Side-chain swaps in a nanobody against an SRPBCC family protein

The starting design was a nanobody (VHH) modelled against the strands and adjoining loops of an SRPBCC family protein from Nonomuraea typhae. All structures and binding effects described here were computed, and none is a laboratory measurement. Residues are numbered sequentially along each chain, not by an antibody scheme.

Target sequence: METVENSVVIGSTPSRVYELCADLGLWPTVFSAVESVAQNRVVENEVVAEMKVIDDLGESVTWCHWYYFPAHFYIGFEVLSLPPSTVVLNGSWHVRPDKGGARLEIVHNFLTEVDAEAASGDLAKVLHRSTERVLGELSTYLQRERDEAGNPGASRRPVPSAWPVSAGGDVALVL

Starting design: DVQLQASGGGSVQAGGSLRLSCVASQNSSENFPRGWYRQVPGSQRERVALIFEDEARYAGSVEGRFTISRDNAKNSIYLQMNNLKPEDSAVYYCRAFGRGNYWGQGTQVTVSS

Modelled complex:
């Protein structure tokens, strides 16, 4: 069992960071690698989602079971559509308070097939790199959101959703 | 790596009770969700109960009858199963979210009418 960890400190509140991470409908807007998301609710706080992803390995479709724990800013996940030579891939997104903002930690756990050690090393590198991009894009999105909240006249898409709290939510934020 | 071992299964008459235990090999799961799943042969595993700190949630079919709990000092979770029904018969597995976790061996629960 291999583990890949990534983290970032973000100048937004823990609850706001969690809300963005948990809102899969916004992921195509926030993350450049996510083309689309289709969700199916299993029960309250559990979702199975299909994602069309375009990354360094090309276009793919992933299916993932998401487990939400909003009271603890924790998201568990299990990949159902495993990469080649992969036996299991699961992990978590966890948001904690950190001085002046929040710390987001993303963990991937995986196991590859026997005799696939090169594939294991390659998957670990891909997961680390793609997750660093995810964290960077999420940070950038939240920074822009904070900047627009401080200057509401700069928002491209005012208000049809939630005035005065919608300081550019559905405006095409350029990342 | 974290190893999970479920125990405490057995045979019981309908209406009876059992308590399942799950110990983890490492104390790395204290701050992560943990839970119980069950599987009937030929079916996919079903989530039975999850616990994270003081938050617990249950499958609708067991709510009010089953109680999940944890003991961080023993690196363990428990499932108290009351008013058992024949449809509760399954192999029960424990799980921990977070780092290095994997599904271990389960414990059989058999409820006779």
């Amino acid at each position: 069992m291999e583990t890949v960890e990534n983290s970032v400190v973000i100048g937004s509140t823990p609850s706001r960071v969690y809300e963005l991470c948990a809102d899969l409908g916004l992921w195509p807007t926030v993350f450049s690698a996510v083309e689309s998301v289709a969700q199916n609710r299993v029960v309250e706080n559990e979702v199975v989602a299909e994602m069309k992803v375009i990354d360094d390995l090309g276009e793919s479709v992933t299916w993932c079971h998401w487990y939400y724990f909003p009271a603890h800013f924790y998201i568990g996940f299990e990949v159902l559509s495993l990469p080649p030579s992969t036996v299991v891939l699961n992990g978590s997104w966890h948001v904690r308070p950190d001085k002046g903002g929040a710390r987001l930690e993303i963990v991937h756990n995986f196991l590859t097939e026997v005799d696939a050690e090169a594939a294991s090393g390659d998957l670990a590198k891909v997961l680390h790199r793609s997750t660093e991009r995810v964290l960077g894009e999420l940070s950038t999105y939240l920074q822009r959101e904070r900047d627009e909240a401080g200057n509401p006249g700069a928002s491209r898409r005012p208000v049809p959703s939630a005035w005065p709290v919608s300081a550019g939510g559905d405006v095409a934020l350029v990342l | 790596d974290v190893q999970l071992q479920a125990s405490g299964g057995g045979s019981v008459q309908a209406g009876g009770s059992l308590r399942l235990s799950c110990v983890a090999s490492q104390n790395s799961s204290e701050n992560f969700p943990r839970g119980w799943y069950r599987q009937v042969p030929g079916s996919q595993r079903e989530r039975v109960a999850l616990i994270f700190e003081d938050e617990a949630r249950y499958a609708g079919s067991v709510e009010g009858r089953f109680t999940i709990s944890r003991d961080n000092a023993k690196n363990s979770i428990y499932l108290q199963m009351n008013n058992l029904k024949p449809e509760d018969s399954a192999v029960y597995y424990c799980r921990a979210f977070g780092r290095g976790n994997y599904w271990g061996q389960g414990t059989q629960v058999t409820v006779s009418s």

Much of the binder gathered around the target's aromatic Y67, F69 and Y74, which met F32 and P33 of CDR1, L50, F52 and R57 of CDR2, F97 of CDR3 and framework Y37. Binder R47, R95 and R99 formed salt bridges with target E46, E78 and E5, respectively, and the backbone of binder G98 and G100 hydrogen-bonded to target N109. Each variant was compared with the reference, the best design up to that point, initially this one.

The CDR3 swap F97->M was predicted to be very harmful. Phenylalanine had rested against target Y67, Y74 and G76, whereas methionine reached only Y67. Contacts appeared in CDR2, but others vanished, including the bond from binder G100 to target N109. A flexible chain probably filled this site less well than a ring.

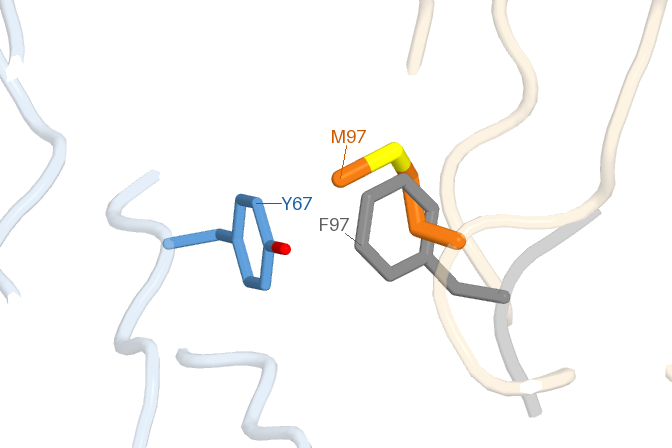
F97->M beside target Y67, with the old binder laid onto the new pose, the old side chain gray, the new one orange and the target blue. Only one of the repeated predictions is pictured each time, with dashes for its possible hydrogen bonds; the text follows the consensus of the predictions, so the two can differ.

At the same position, F97->I was strongly disfavored by the calculation. No reliable binding arrangement emerged. Together with the methionine result, this suggested that hydrophobicity alone could not replace the flat aromatic surface.

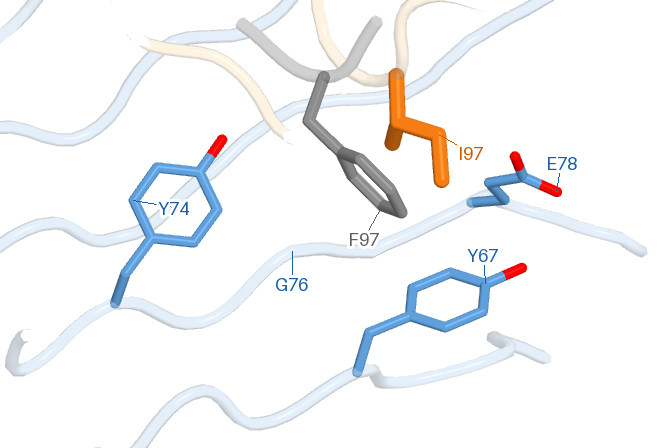
F97->I with target Y67, Y74, G76 and E78.

Y102->K, also in CDR3, was predicted to be neutral and was not kept. Tyrosine had lain against target M1 and V88, while lysine only grazed M1, so that packing apparently contributed little.

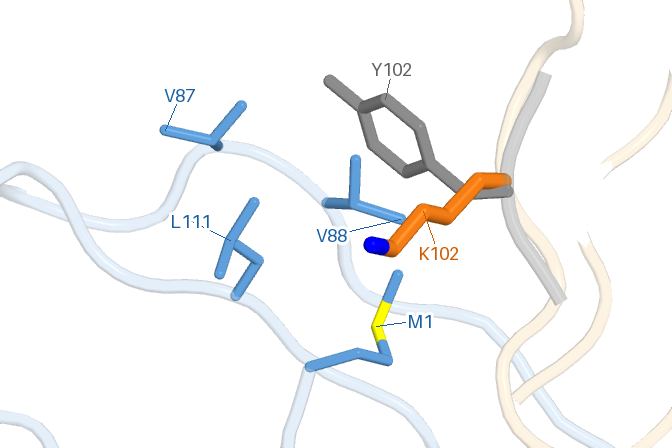
Y102->K near target M1, V87, V88 and L111.

With E55->R in CDR2, predicted binding was far weaker. Glutamate had only brushed target F69, A71 and H72, yet the arginine variant could not be placed with confidence. Such light contacts did not explain so large an effect.

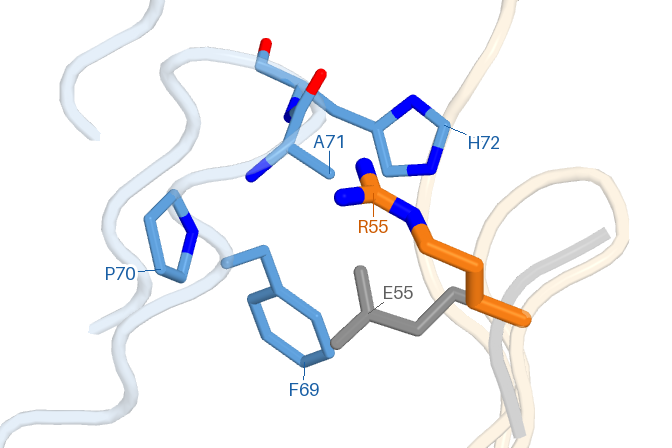
E55->R laid onto the earlier pose, beside target F69, P70, A71 and H72.

R99->Q in CDR3 was expected to reduce affinity sharply. Arginine had packed against target E5 and formed a salt bridge with it, whereas uncharged glutamine merely skimmed target M1. The binder also shifted, losing contacts with target Y67 and Y74, which suggested that the charge pair helped position the wider interface.

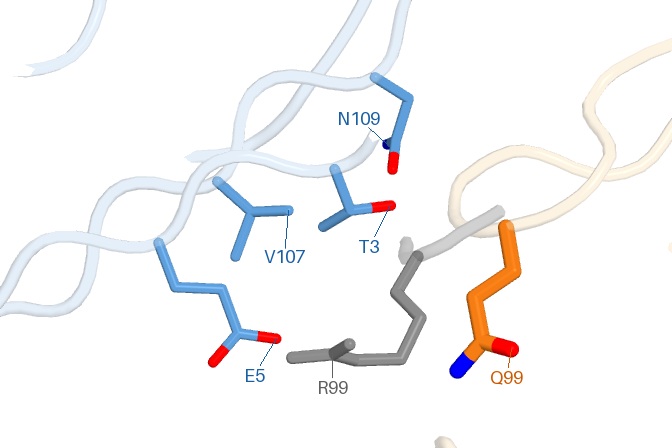
R99->Q with target T3, E5, V107 and N109.

The neighboring swap G100->N was predicted to be deleterious. The backbone hydrogen bond to target N109 disappeared, asparagine found no lasting partner, and binder F97 lost its packing against target Y74 and G76. Glycine may have allowed a loop shape that a larger residue disturbed.

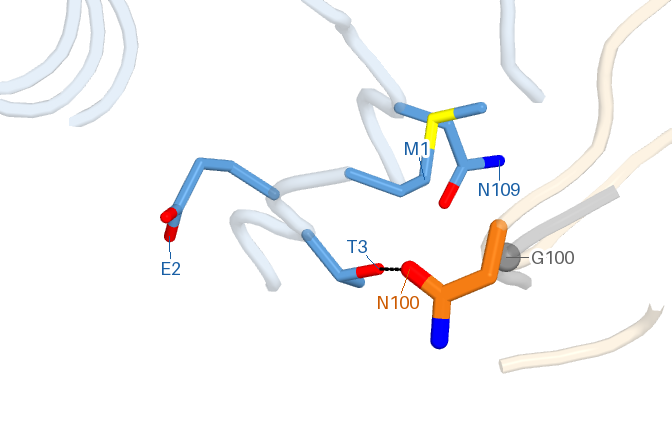
G100->N near target M1, E2, T3 and N109.

L50->P in CDR2 was heavily disfavored by the calculation. Leucine had leaned on target Y67, and the variant yielded no dependable pose. Proline restricts the backbone and lacks an amide hydrogen, so it may have distorted the binder as well as removing that packing.

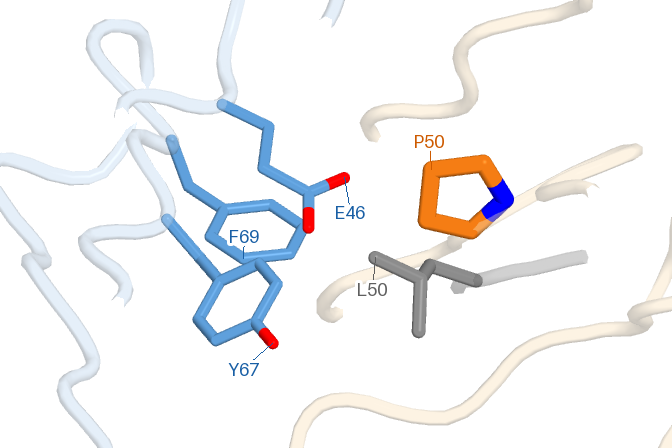
L50->P with target E46, Y67 and F69.

Predicted binding for E53->H, another CDR2 swap, was weaker. Both side chains sat against target H72, so the contacts offered no explanation, although the lost negative charge could have mattered.

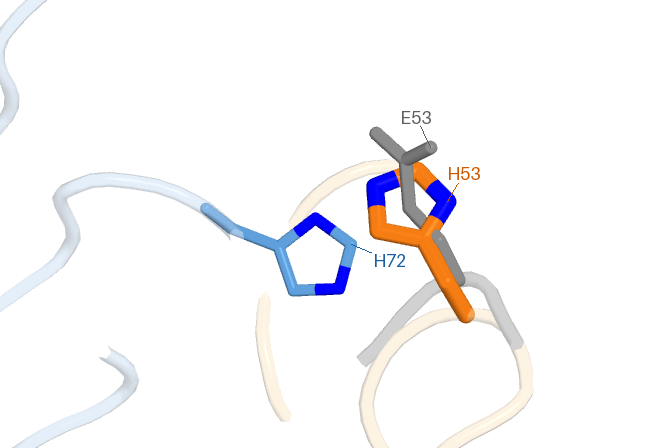
E53->H beside target H72.

E55->W was predicted to be highly deleterious. As with arginine, a marginal contact with target F69, A71 and H72 gave way to a complex that could not be modelled reliably. Both replacements were large, so limited room was one possible cause.

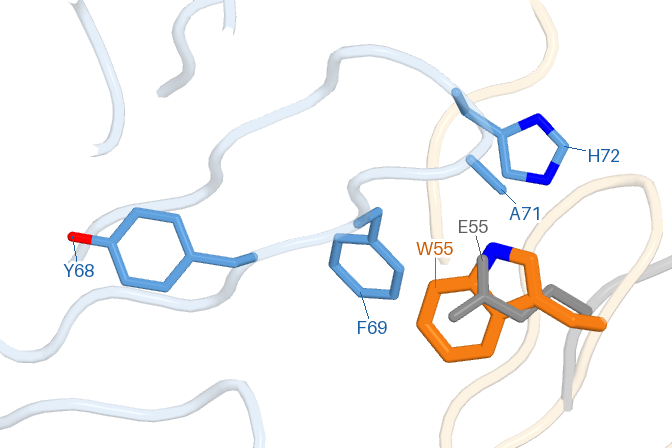
E55->W laid onto the earlier pose, with target Y68, F69, A71 and H72.

In CDR1, F32->L was predicted to be helpful, and this variant became the reference. Leucine lay against target Y74 just as phenylalanine had. The smaller side chain may have fitted more easily, but the contacts themselves did not account for the gain.

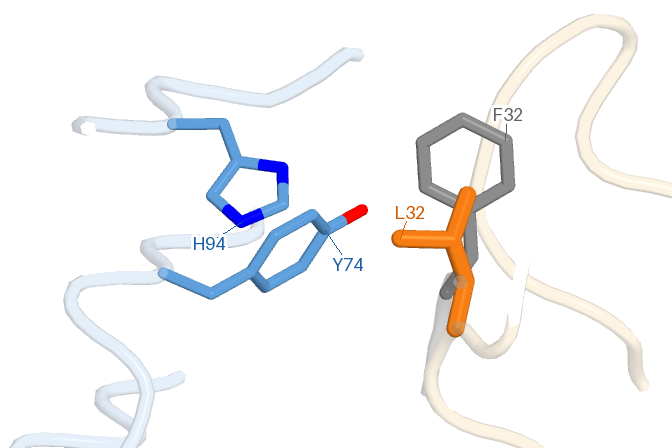
F32->L next to target Y74 and H94.

Added to that design, P33->M was expected to enhance affinity and was also carried forward. Proline had touched target F69 and Y74; methionine kept both and extended to Y67 and G76. Binder N31 gained hydrogen bonds to target Y74 and H94, and binder D54 to target H72. Meanwhile, binder L32 left target Y74, and binder Y37 lost its bond to target Y67. Fuller coverage of the aromatic patch, perhaps aided by a freer CDR1 backbone, seemed to outweigh these losses.

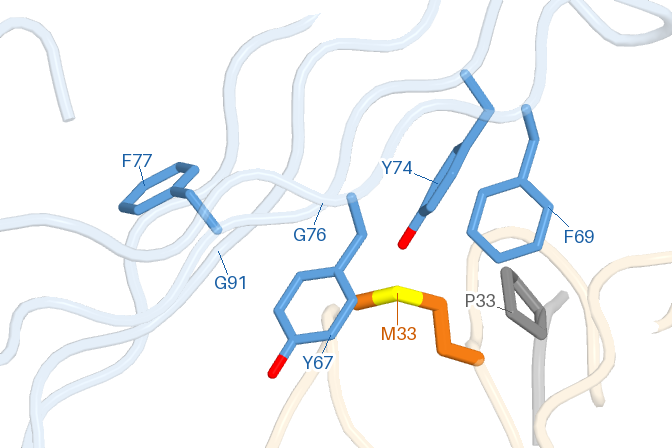
P33->M among target Y67, F69, Y74 and G76.

G98->Y in CDR3 was predicted to be severely harmful. In the reference, the glycine backbone hydrogen-bonded to target S92 and N109, but with tyrosine no trustworthy pose was found. A backbone so close to the target probably left no space for a bulky ring.

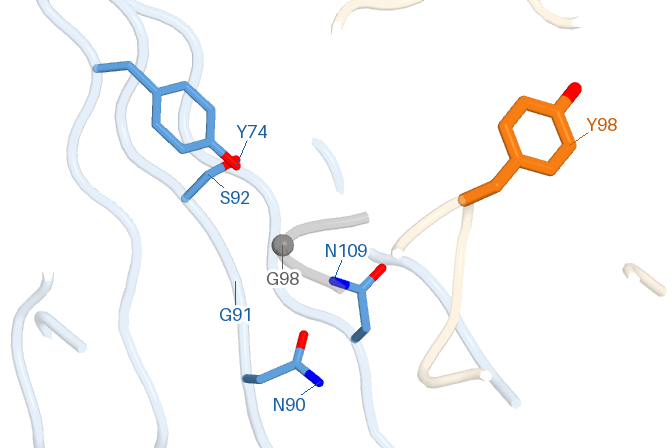
G98->Y laid onto the earlier pose, with target Y74, N90, G91, S92 and N109.

The swap E55->I was predicted to be harmless but offered no gain, leaving the reference unchanged. By this stage glutamate packed against target F69 and hydrogen-bonded to the backbone of target A71. Isoleucine retained only the packing, so the bond and the charge appeared dispensable. Its compactness might explain the contrast with arginine and tryptophan, although those were tried before CDR1 changed.

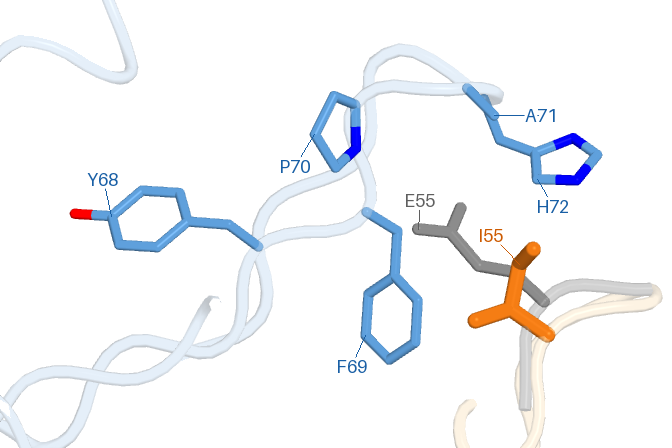
E55->I near target Y68, F69, P70, A71 and H72.

For F52->I in CDR2, predicted binding was much weaker. Isoleucine still met target F69, H72 and Y74, but CDR1 contacts changed: binder N31 lost its bonds to target Y74 and H94, and binder M33 left target Y67, while binder L32 regained target Y74. The phenylalanine ring may therefore have supported the neighboring loop in addition to covering the target.

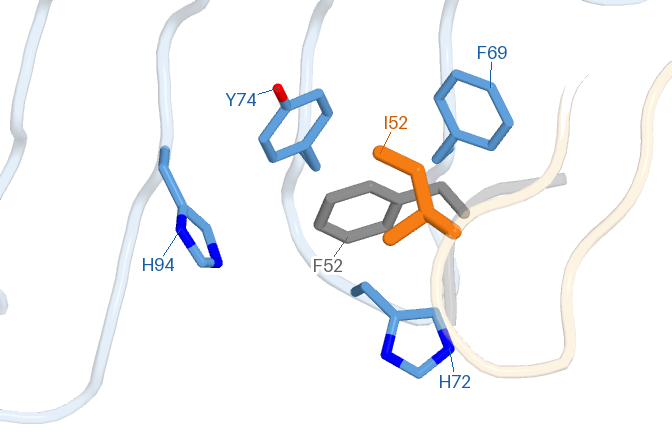
F52->I with target F69, H72, Y74 and H94.

R57->L, also in CDR2, was favored by the calculation and entered the reference. Arginine had hydrogen-bonded to the backbone of target N45 and Y68, paired with E46 and rested on F69. Leucine gave up those polar links and packed against target N45, Y67 and F69, while binder R47 gained contact with target Y67. Since binder R47 still paired with target E46, nonpolar packing was plausibly worth more here than another charge, which is costly to strip of water.

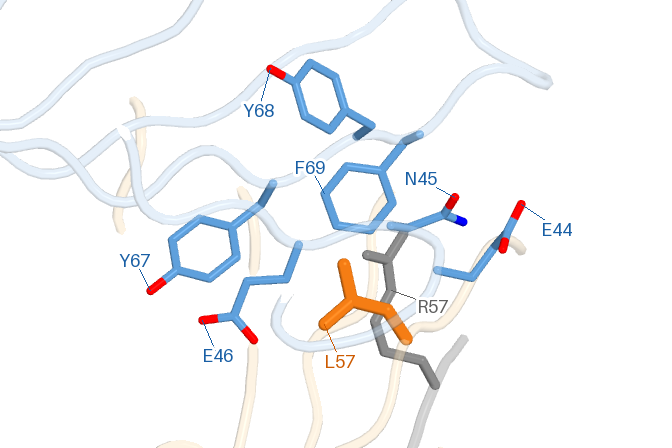
R57->L among target N45, E46, Y67, Y68 and F69.

The best design overall carried F32->L/P33->M/R57->L. Its predicted binding was far stronger than that of the starting design, and its interface was modelled with confidence.

Final design: DVQLQASGGGSVQAGGSLRLSCVASQNSSENLMRGWYRQVPGSQRERVALIFEDEALYAGSVEGRFTISRDNAKNSIYLQMNNLKPEDSAVYYCRAFGRGNYWGQGTQVTVSS

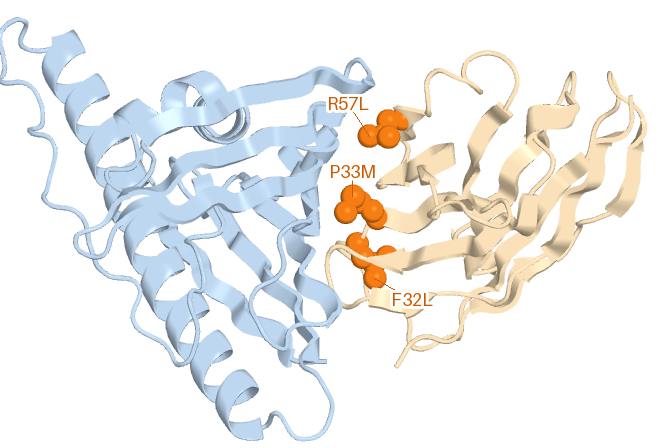
The final complex, with the target pale blue, the binder pale orange and the side chains changed by F32->L/P33->M/R57->L as orange spheres.

Taken together, the predictions favored a binder that covered target Y67, F69 and Y74 with well-fitted nonpolar side chains: methionine at binder position 33, leucine at 50 and 57, and phenylalanine at 52 and 97, with leucine preferred at nearby 32. Around this core, they favored binder R99, which finally paired with target E5 and E105, glycines at binder positions 98 and 100 for backbone bonds to target N109, and glutamate over histidine at binder position 53. The salt bridges from binder R47 and R95 and the hydrogen bonds from binder N31 and D54 were present in the final model but were not tested directly. The binder tolerated lysine at 102 and isoleucine at 55. The calculations argued against replacing the rings at 52 and 97 with aliphatic chains, enlarging either CDR3 glycine, removing the charge at 99, putting proline at 50, or placing arginine or tryptophan at 55.